Nanobody variants against a bacterial DNA-3-methyladenine glycosylase II

The target is DNA-3-methyladenine glycosylase II: MTEQNFPLYEEAVSVLKRRDKKLAWLIERVGPLSHTDLKDDFRFFIEQVIGQMLSIQAADVMTGRLSDLCRGEMTAGAICSLSVYELKKTGISLRKAECIREIAFMVETGSLDFGKLKELSDAEIIKSLTAIKGIGNWTAKMYLYKINRPDVLPYEDATFLAAYKWLYRTRNVKPEAVKRRCRKWSPYSSVAAMYLYAAFDRKLIATESPKLKDL

The starting nanobody, numbered sequentially along its chain: EVQLVESGGGVVQPGGSLRLSCAASGFTVRDNAMYWYRQAAGIERELIASISSDGSTKYVDSVKGRFTISRDNSENTMYLQMNSLRAEDTGLYYCAAYVRPPGSRLGLKSLYWGQGTLVTVSS

Predicted structure:
């Protein structure tokens, strides 16, 4: 019925439901989740940079314009041959254009090799990616989700924290408090986090989550 | 915002026909897997028909040959043509879609439901 592309998804859901009754309720409420497989790592980062602080609709328009400039093949080489000025004509800000060109340059020179990057630990990948000006923890952790890293906790992210506060009925979102509560999700934190993102996307956080006593 | 709105339910005699509609917004019916479920009183929802993104269809044995799922891409609507209705077909009929909602930064797909439309088959 549904497309599943998370490794060990059924095991993850089973474990999470046993360990966290509030999350279990959310998992049942939302149902199966999936995401589109990552087929082009470079294009992923370009799209993420373009989409920063934009609606999906605006980001799609700008991505389409950039793809047209690249004659439909948005490659590192194609972007390296564009000036910052040509990139800005798509509506992309100067800062984003500089970031996009830097990523393209790193890919072309081999200083960013996605195959070798994936051999690193999650922490090492995050450190490597966030060293790029314009790439933050959000984008790095989103990449980890797309390459199916199972234990990624986005404790810094405002959207995650909004759903977290709603589900657990708490105002304490200090990193250490979030990490402590969510330790029971390990090694399946990525699936758990995706359910919280789904709760946000489906506007469930505008409703009342169940109290633990009612579960 | 993803919304699914069913219509076309009603009361019909055994042997009769009904056509259910599921009007979709926030996604295109052409590009997404869609489903019909039914729920008789006191029973869990049962998947009865599906149409995949490539247009292929599947049915449970109890409705095969009597029900037809289809889509109209120009109206962004899915249909269930129900023929030769039986008393056992009585229930609340839901459409569902497996979609990525607008505004999702992660690109997550999940199952969305309509509110249901009641079909009663009785003499």
């Amino acid at each position: 019925m549904t497309e599943q592309n998370f490794p060990l998804y059924e095991e993850a859901v089973s474990v999470l439901k046993r360990r966290d009754k509030k999350l279990a309720w959310l998992i049942e409420r939302v149902g199966p989740l999936s995401h589109t497989d990552l087929k082009d790592d470079f294009r992923f980062f370009i799209e993420q940079v373009i989409g920063q602080m934009l609606s999906i609709q605006a980001a799609d328009v700008m991505t389409g314009r950039l793809s047209d400039l690249c004659r439909g093949e948005m490659t590192a080489g194609a972007i390296c041959s564009l000036s910052v000025y040509e990139l800005k004509k798509t509506g992309i800000s100067l800062r984003k254009a500089e970031c996009i060109r830097e990523i393209a340059f790193m890919v072309e020179t081999g200083s960013l090799d996605f195959g070798k990057l994936k051999e690193l630990s999650d922490a090492e990948i995050i450190k490597s990616l966030t060293a790029i000006k314009g790439i933050g923890n959000w984008t790095a952790k989103m990449y980890l989700y797309k390459i199916n890293r199972p234990d990624v906790l986005p404790y810094e992210d405002a959207t995650f924290l909004a759903a977290y506060k709603w589900l657990y009925r708490t105002r304490n979102v200090k990193p250490e408090a979030v990490k402590r509560r969510c330790r029971k999700w390990s090694p399946y934190s990525s699936v758990a986090a995706m359910y919280l993102y789904a709760a946000f996307d489906r506007k469930l956080i505008a409703t009342e989550s169940p109290k633990l006593k009612d579960l | 915002e993803v919304q699914l709105v069913e219509s076309g339910g009603g009361v019909v005699q055994p042997g009769g026909s009904l056509r259910l509609s599921c009007a979709a917004s926030g996604f295109t019916v052409r590009d997404n897997a869609m489903y019909w479920y039914r729920q008789a009183a006191g029973i869990e929802r049962e998947l009865i028909a599906s149409i995949s993104s490539d247009g292929s269809t599947k049915y449970v044995d109890s409705v095969k040959g009597r029900f037809t799922i289809s889509r109209d891409n120009s109206e962004n609507t899915m249909y269930l043509q129900m023929n030769s209705l039986r008393a056992e077909d009585t229930g609340l009929y839901y459409c569902a879609a497996y979609v990525r909602p607008p505004g999702s930064r992660l690109g997550l797909k999940s199952l969305y439901w309509g509110q249901g439309t009641l079909v009663t088959v009785s003499s």

Every structure and binding outcome here comes from a model, and none has been measured.

Variant 1. We begin with glutamine in place of the nanobody's Tyr112, and the predicted effect is negative. In the parent, our best design so far, this tyrosine of the CDR3 loop rests against the target's Arg202. The variant cannot be placed reliably on the target, so we can only infer that a flat ring suits that arginine better than a flexible amide.

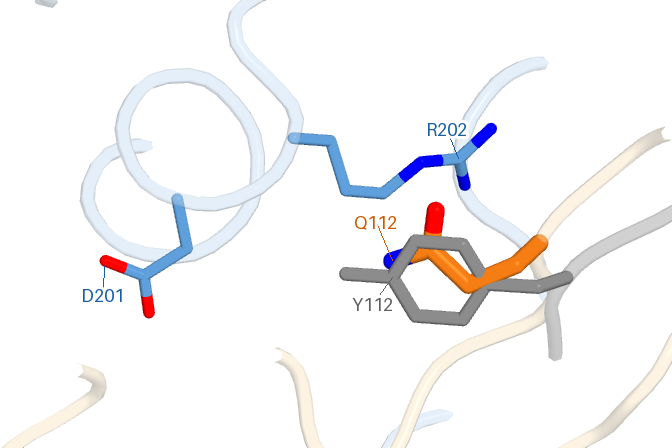
Glutamine in place of Tyr112, near target Asp201 and Arg202, with the old side chain gray, the new orange and target residues blue. Only one of the repeated predictions is pictured each time, with dashes for its possible hydrogen bonds; the text goes by what most predictions agree on, which may be fewer bonds.

Variant 2. Tyrosine in place of Arg105 and glutamine in place of Leu106, both in CDR3, have a negative predicted effect. The parent's arginine lies against target Trp138, and its leucine sits among target Met142, Tyr145 and Tyr197. A polar glutamine probably suits that greasy patch poorly, but with two mutations and no dependable structure, we cannot assign the blame.

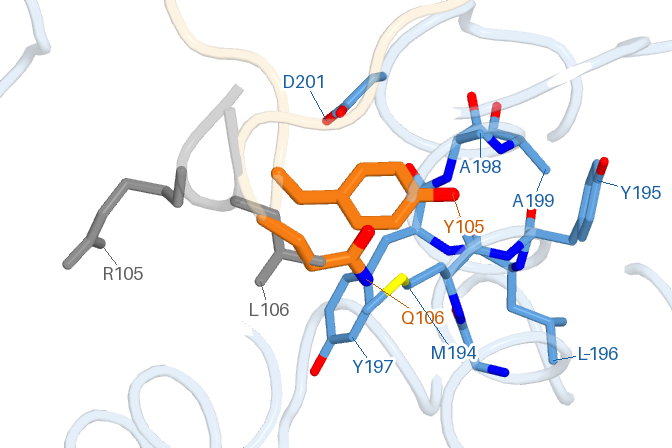
Tyrosine and glutamine in place of Arg105 and Leu106, overlaid on the parent's pose near target Met194, Tyr197 and Asp201.

Variant 3. With valine in place of Leu108 and phenylalanine in place of Tyr112, the predicted effect is negative. One mutation shortens the CDR3 side chain touching target Met194, and the other removes a hydroxyl from the ring on target Arg202. Both look conservative, yet the modelled complex becomes too uncertain to read.

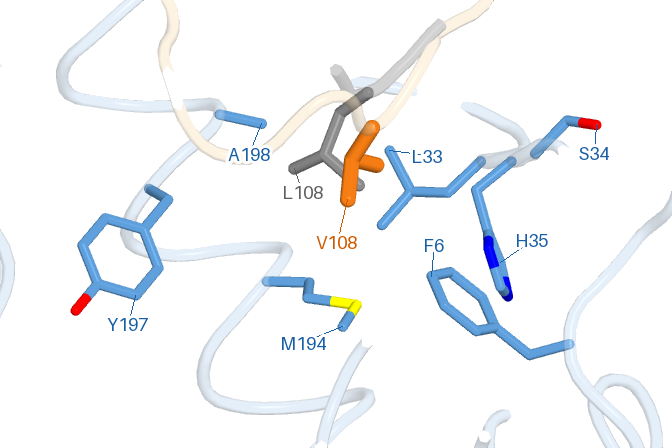
Valine in place of Leu108, near target Leu33, His35 and Met194.

Variant 4. Next come tryptophan in place of Gly107 and isoleucine in place of Leu108, and the predicted effect is positive. Glycine hardly reaches the target, whereas tryptophan extends from CDR3 to target Phe44, Gln48, Met142 and Lys146. Isoleucine keeps target Met194 and adds Leu33. The large ring plausibly fills unused space, though either mutation may contribute. This variant becomes the parent.

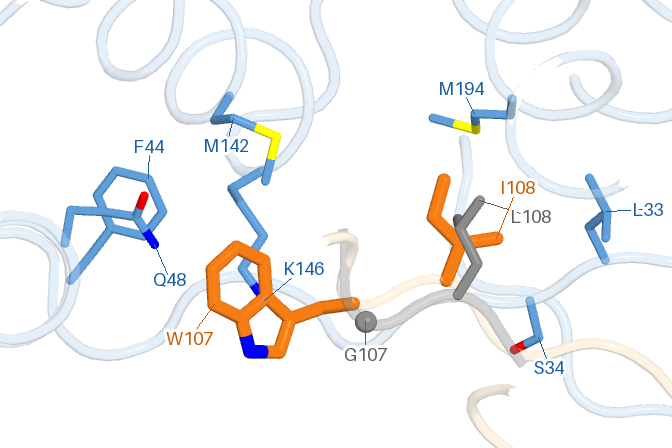
Tryptophan and isoleucine in place of Gly107 and Leu108, with target Leu33, Phe44, Gln48, Met142, Lys146 and Met194.

Variant 5. For methionine in place of Trp107 with arginine in place of Lys109, the predicted effect is strongly negative. Methionine lacks the broad ring that meets target Phe44 and Met142. Lys109 pairs its backbone with that of target Ser34, which arginine could also do in principle. No trustworthy arrangement emerges to explain the size of the loss.

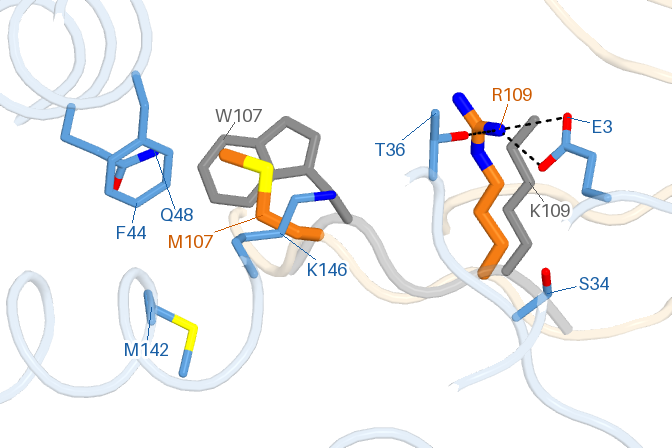
Methionine and arginine in place of Trp107 and Lys109, near target Ser34, Phe44 and Met142.

Variant 6. Leucine in place of Ser104, on its own, has a strongly negative predicted effect. This CDR3 serine nestles against target Asp201 and hydrogen-bonds to it. The variant's position is uncertain, but a bulky hydrocarbon is probably a poor fit so close to a charged carboxylate.

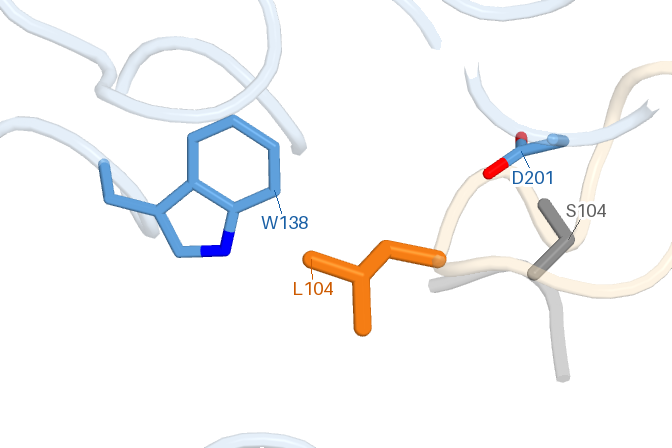
Leucine in place of Ser104, overlaid on the parent's pose with target Trp138 and Asp201.

Variant 7. Now take lysine in place of Arg105: the predicted effect is negative. In this parent the arginine has no consistent partner, while lysine keeps the charge and settles against target Trp138. The contacts do not explain the result, and they remind us that an added contact need not help.

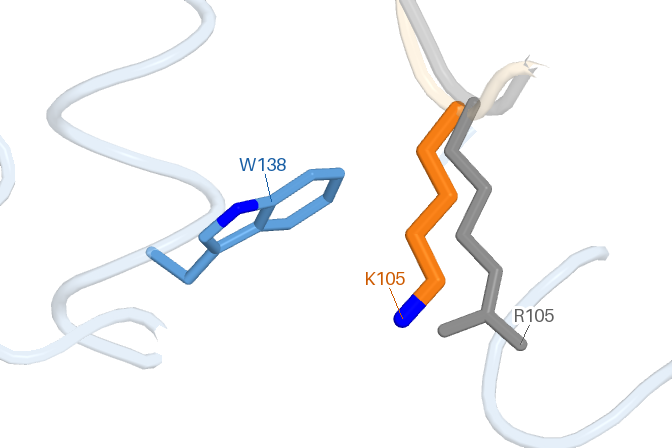
Lysine in place of Arg105, beside target Trp138.

Variant 8. Histidine in place of Lys109 gives a negative predicted effect. Both residues touch target Ser34 and make the same backbone hydrogen bond to it. However, the neighbouring binder residue Ser110 loses its hydrogen bond to target Arg202, so the cost may be indirect.

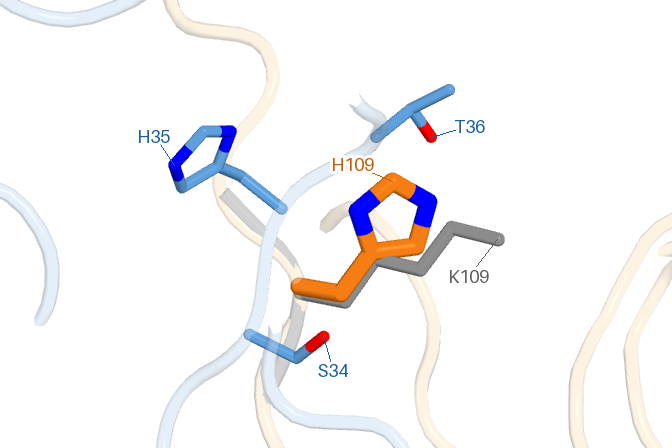
Histidine in place of Lys109, with target Ser34, His35 and Thr36.

Variant 9. When we have tryptophan in place of Tyr98 and glycine in place of Trp107, the predicted effect is negative. At position 98, early in CDR3, either ring covers target Glu3, Pro32, Leu33 and Ser34. Glycine, though, gives up target Phe44, Gln48, Met142 and Lys146. That lost packing is a likely cost, although the other mutation may share the blame.

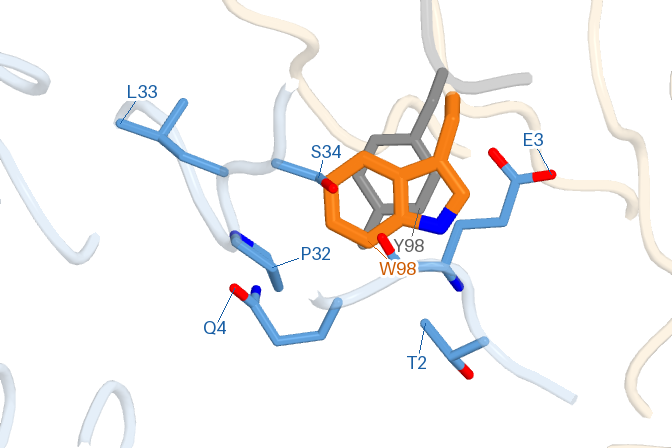
Tryptophan in place of Tyr98, near target Glu3, Pro32, Leu33 and Ser34.

Variant 10. Valine in place of Tyr59 comes with leucine in place of Ser104, and the prediction is strongly negative. Tyr59, in CDR2, has no regular contact with the target, and the variant yields no reliable complex. Since the leucine alone is very damaging in variant 6, its position beside target Asp201 is probably explanation enough.

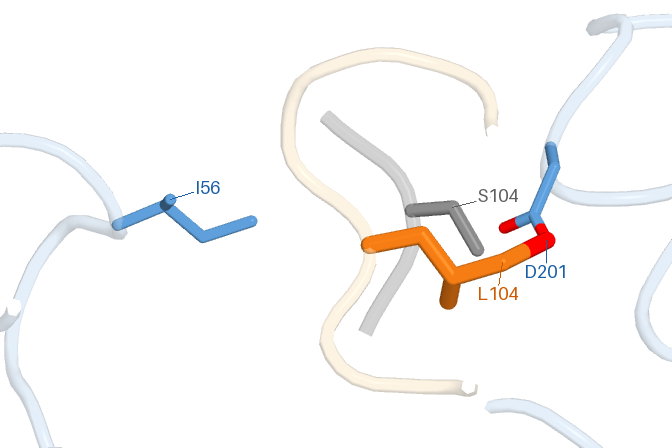
Leucine in place of Ser104, with target Ile56 and Asp201.

Variant 11. With asparagine in place of Pro101, the predicted effect is negative. The CDR3 proline leans on target Asp201, and asparagine keeps that contact while adding a hydrogen bond to its backbone. The contacts therefore offer no explanation, though proline's rigidity may help shape the loop.

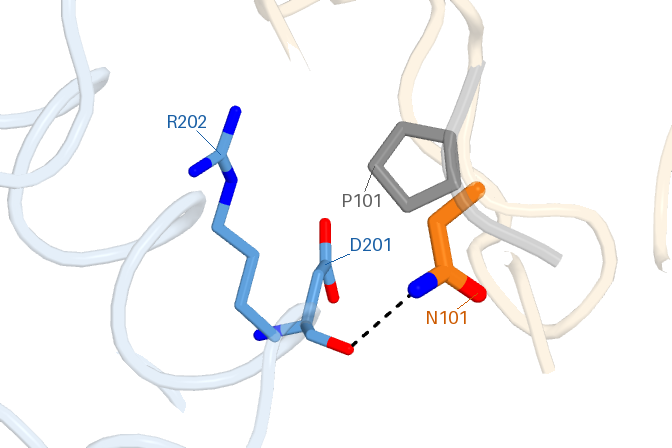
Asparagine in place of Pro101, near target Asp201 and Arg202.

Variant 12. Arginine in place of Lys58 and tryptophan in place of Tyr98 together have a negative predicted effect. The CDR2 lysine only grazes target Met1, and arginine finds no lasting partner. Tryptophan meets the same residues as tyrosine, but the binder's Tyr35 leaves target Thr2, and its Ser110 loses the bond to target Arg202. Perhaps the larger ring shifts the fit, though it is never tested alone.

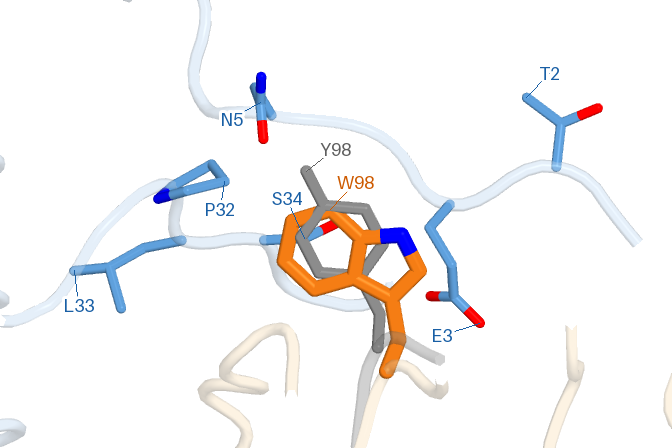
Tryptophan in place of Tyr98, with target Thr2, Glu3, Pro32 and Ser34.

Variant 13. Consider phenylalanine in place of Tyr35 and glycine in place of Ser110. The predicted effect is strongly negative. In the parent, Tyr35 of CDR1 hydrogen-bonds to the backbone of target Glu3, and Ser110 to target Arg202. Removing both hydroxyls may release two anchors at once, but there is no dependable structure to confirm it.

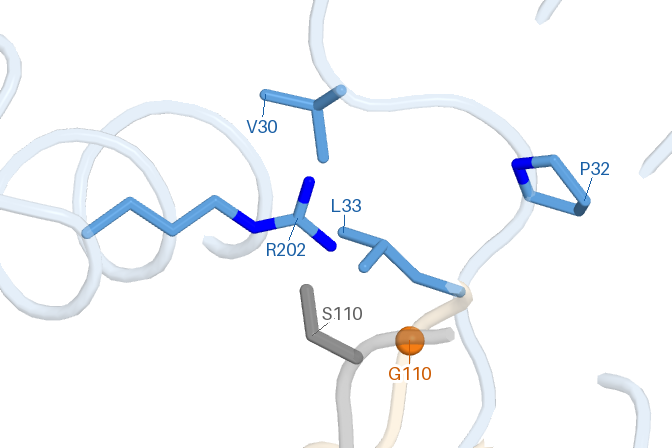
Glycine in place of Ser110, near target Val30, Pro32, Leu33 and Arg202.

Variant 14. Tyrosine in place of Pro101 comes out negative in the prediction. The ring reaches target Arg202 as well as Asp201, but the binder's Ser104 no longer packs against Asp201, and its Ser110 loses the bond to Arg202. As with asparagine, a local gain may come at the expense of loop shape.

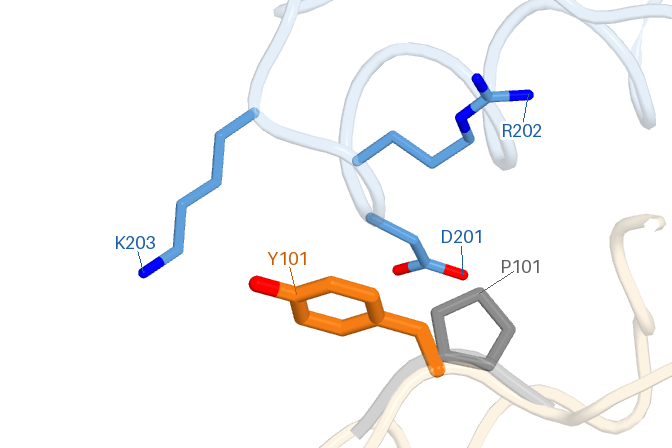
Tyrosine in place of Pro101, with target Asp201, Arg202 and Lys203.

Variant 15. For lysine in place of Arg105 plus tyrosine in place of Trp107, the predicted effect is negative. Tyrosine merely brushes target His35, Gln48 and Lys146, losing tryptophan's contact with Phe44 and Met142. The smaller ring seems to fill this space poorly, but remember that the lysine is already unfavorable alone.

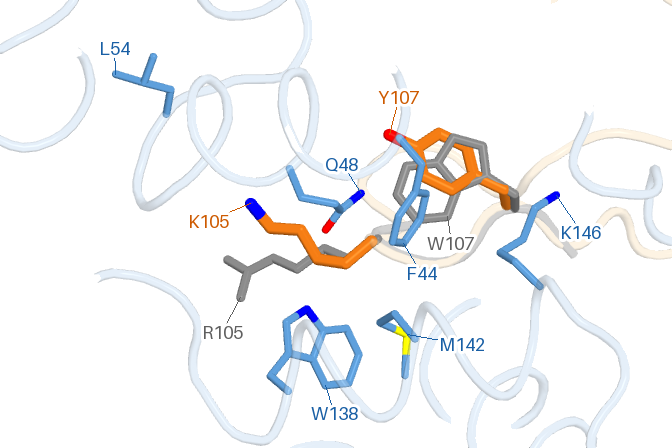
Lysine and tyrosine in place of Arg105 and Trp107, near target Phe44, Gln48, Trp138, Met142 and Lys146.

Variant 16. Tyrosine in place of Ser110 has a positive predicted effect. Serine offers a hydrogen bond to target Arg202, whereas tyrosine lies against target Leu33, Ala198, Asp201 and Arg202 and hydrogen-bonds to Asp201. Covering this mixed surface while keeping a polar tip apparently outweighs the loss of contact between the binder's Pro101 and Asp201. We carry this variant forward as the parent.

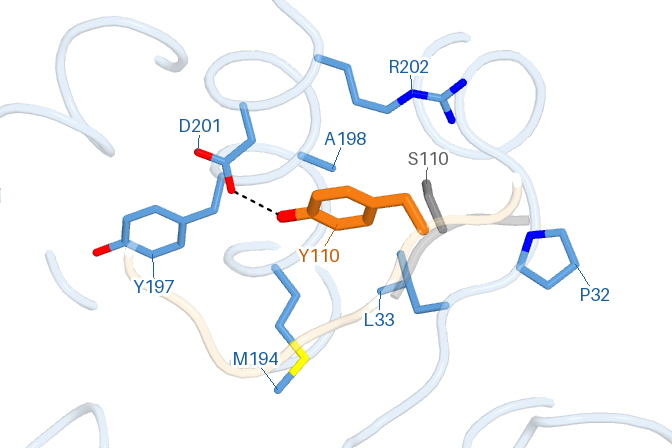
Tyrosine in place of Ser110, among target Leu33, Ala198, Asp201 and Arg202.

Variant 17. With methionine in place of Tyr98 and glycine in place of Tyr110, the predicted effect is negative. Methionine holds on to target Pro32 and Leu33 but loses Glu3 and Ser34. Glycine scarcely touches the target and gives up the hydrogen bond to its Asp201. Both mutations shrink the interface, so both may contribute.

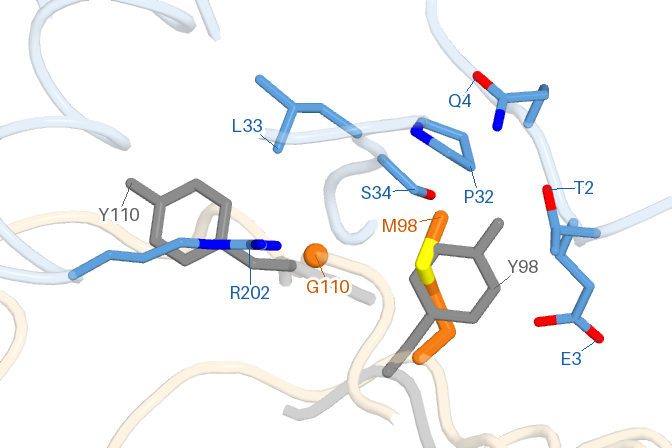
Methionine and glycine in place of Tyr98 and Tyr110, near target Glu3, Pro32, Leu33, Ser34 and Arg202.

Variant 18. Valine in place of Pro102 comes with leucine in place of Ile108, and the predicted effect is positive. Valine only skims target Lys203, while leucine keeps target His35 and Met194 but drops Leu33. Elsewhere, the binder's Arg105 gains target Thr159 and Tyr197, and its backbone hydrogen-bonds to Asp201. Some contacts go, including the hydrogen bond from the binder's Ser104 to Asp201. CDR3 seems to settle differently, though we cannot credit either mutation alone. Both are kept.

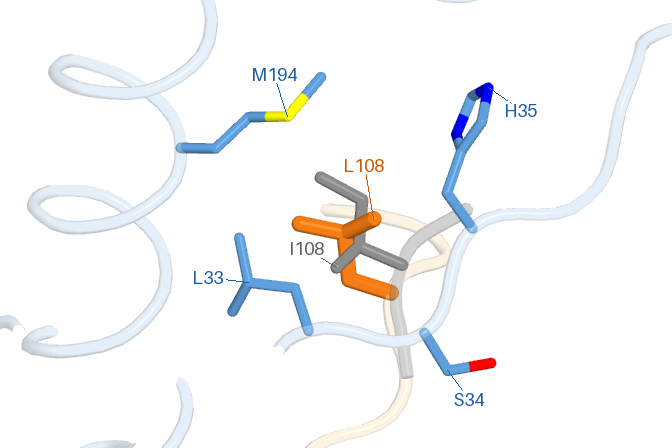
Leucine in place of Ile108, with target Leu33, Ser34, His35 and Met194.

Variant 18 is the best design overall: EVQLVESGGGVVQPGGSLRLSCAASGFTVRDNAMYWYRQAAGIERELIASISSDGSTKYVDSVKGRFTISRDNSENTMYLQMNSLRAEDTGLYYCAAYVRPVGSRLWLKYLYWGQGTLVTVSS

It carries valine in place of Pro102, tryptophan in place of Gly107 and tyrosine in place of Ser110, with position 108 back at leucine. Against the start, the predicted effect is strongly positive, although confidence in the modelled interface is only moderate.

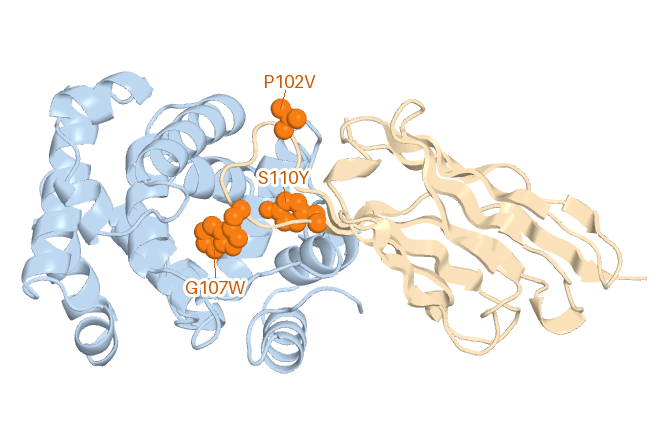
The final complex, with the target pale blue, the nanobody pale orange and side chains that differ from the start as orange spheres.

So what does this target want? The predictions favor an interface carried by CDR3, with large rings at two positions. Tryptophan at 107 ends up against target His35, Met142, Tyr145 and Lys146, while tyrosine at 110 bridges target Leu33 and the helix bearing Asp201 and Arg202. Leucines at 106 and 108 cover the hydrophobic surface around target Met194, and arginine at 105 lies along target Trp138 and forms a salt bridge with Asp157.

Around that core, the predictions favor keeping the binder's small serine at 104, proline at 101, tyrosines at 35, 98 and 112, and lysine at 109, whose backbone pairs with target Ser34. They argue against a bulky hydrophobic residue at 104, against shrinking 107 or 110, and against replacing Pro101 or Arg105 simply to gain a contact.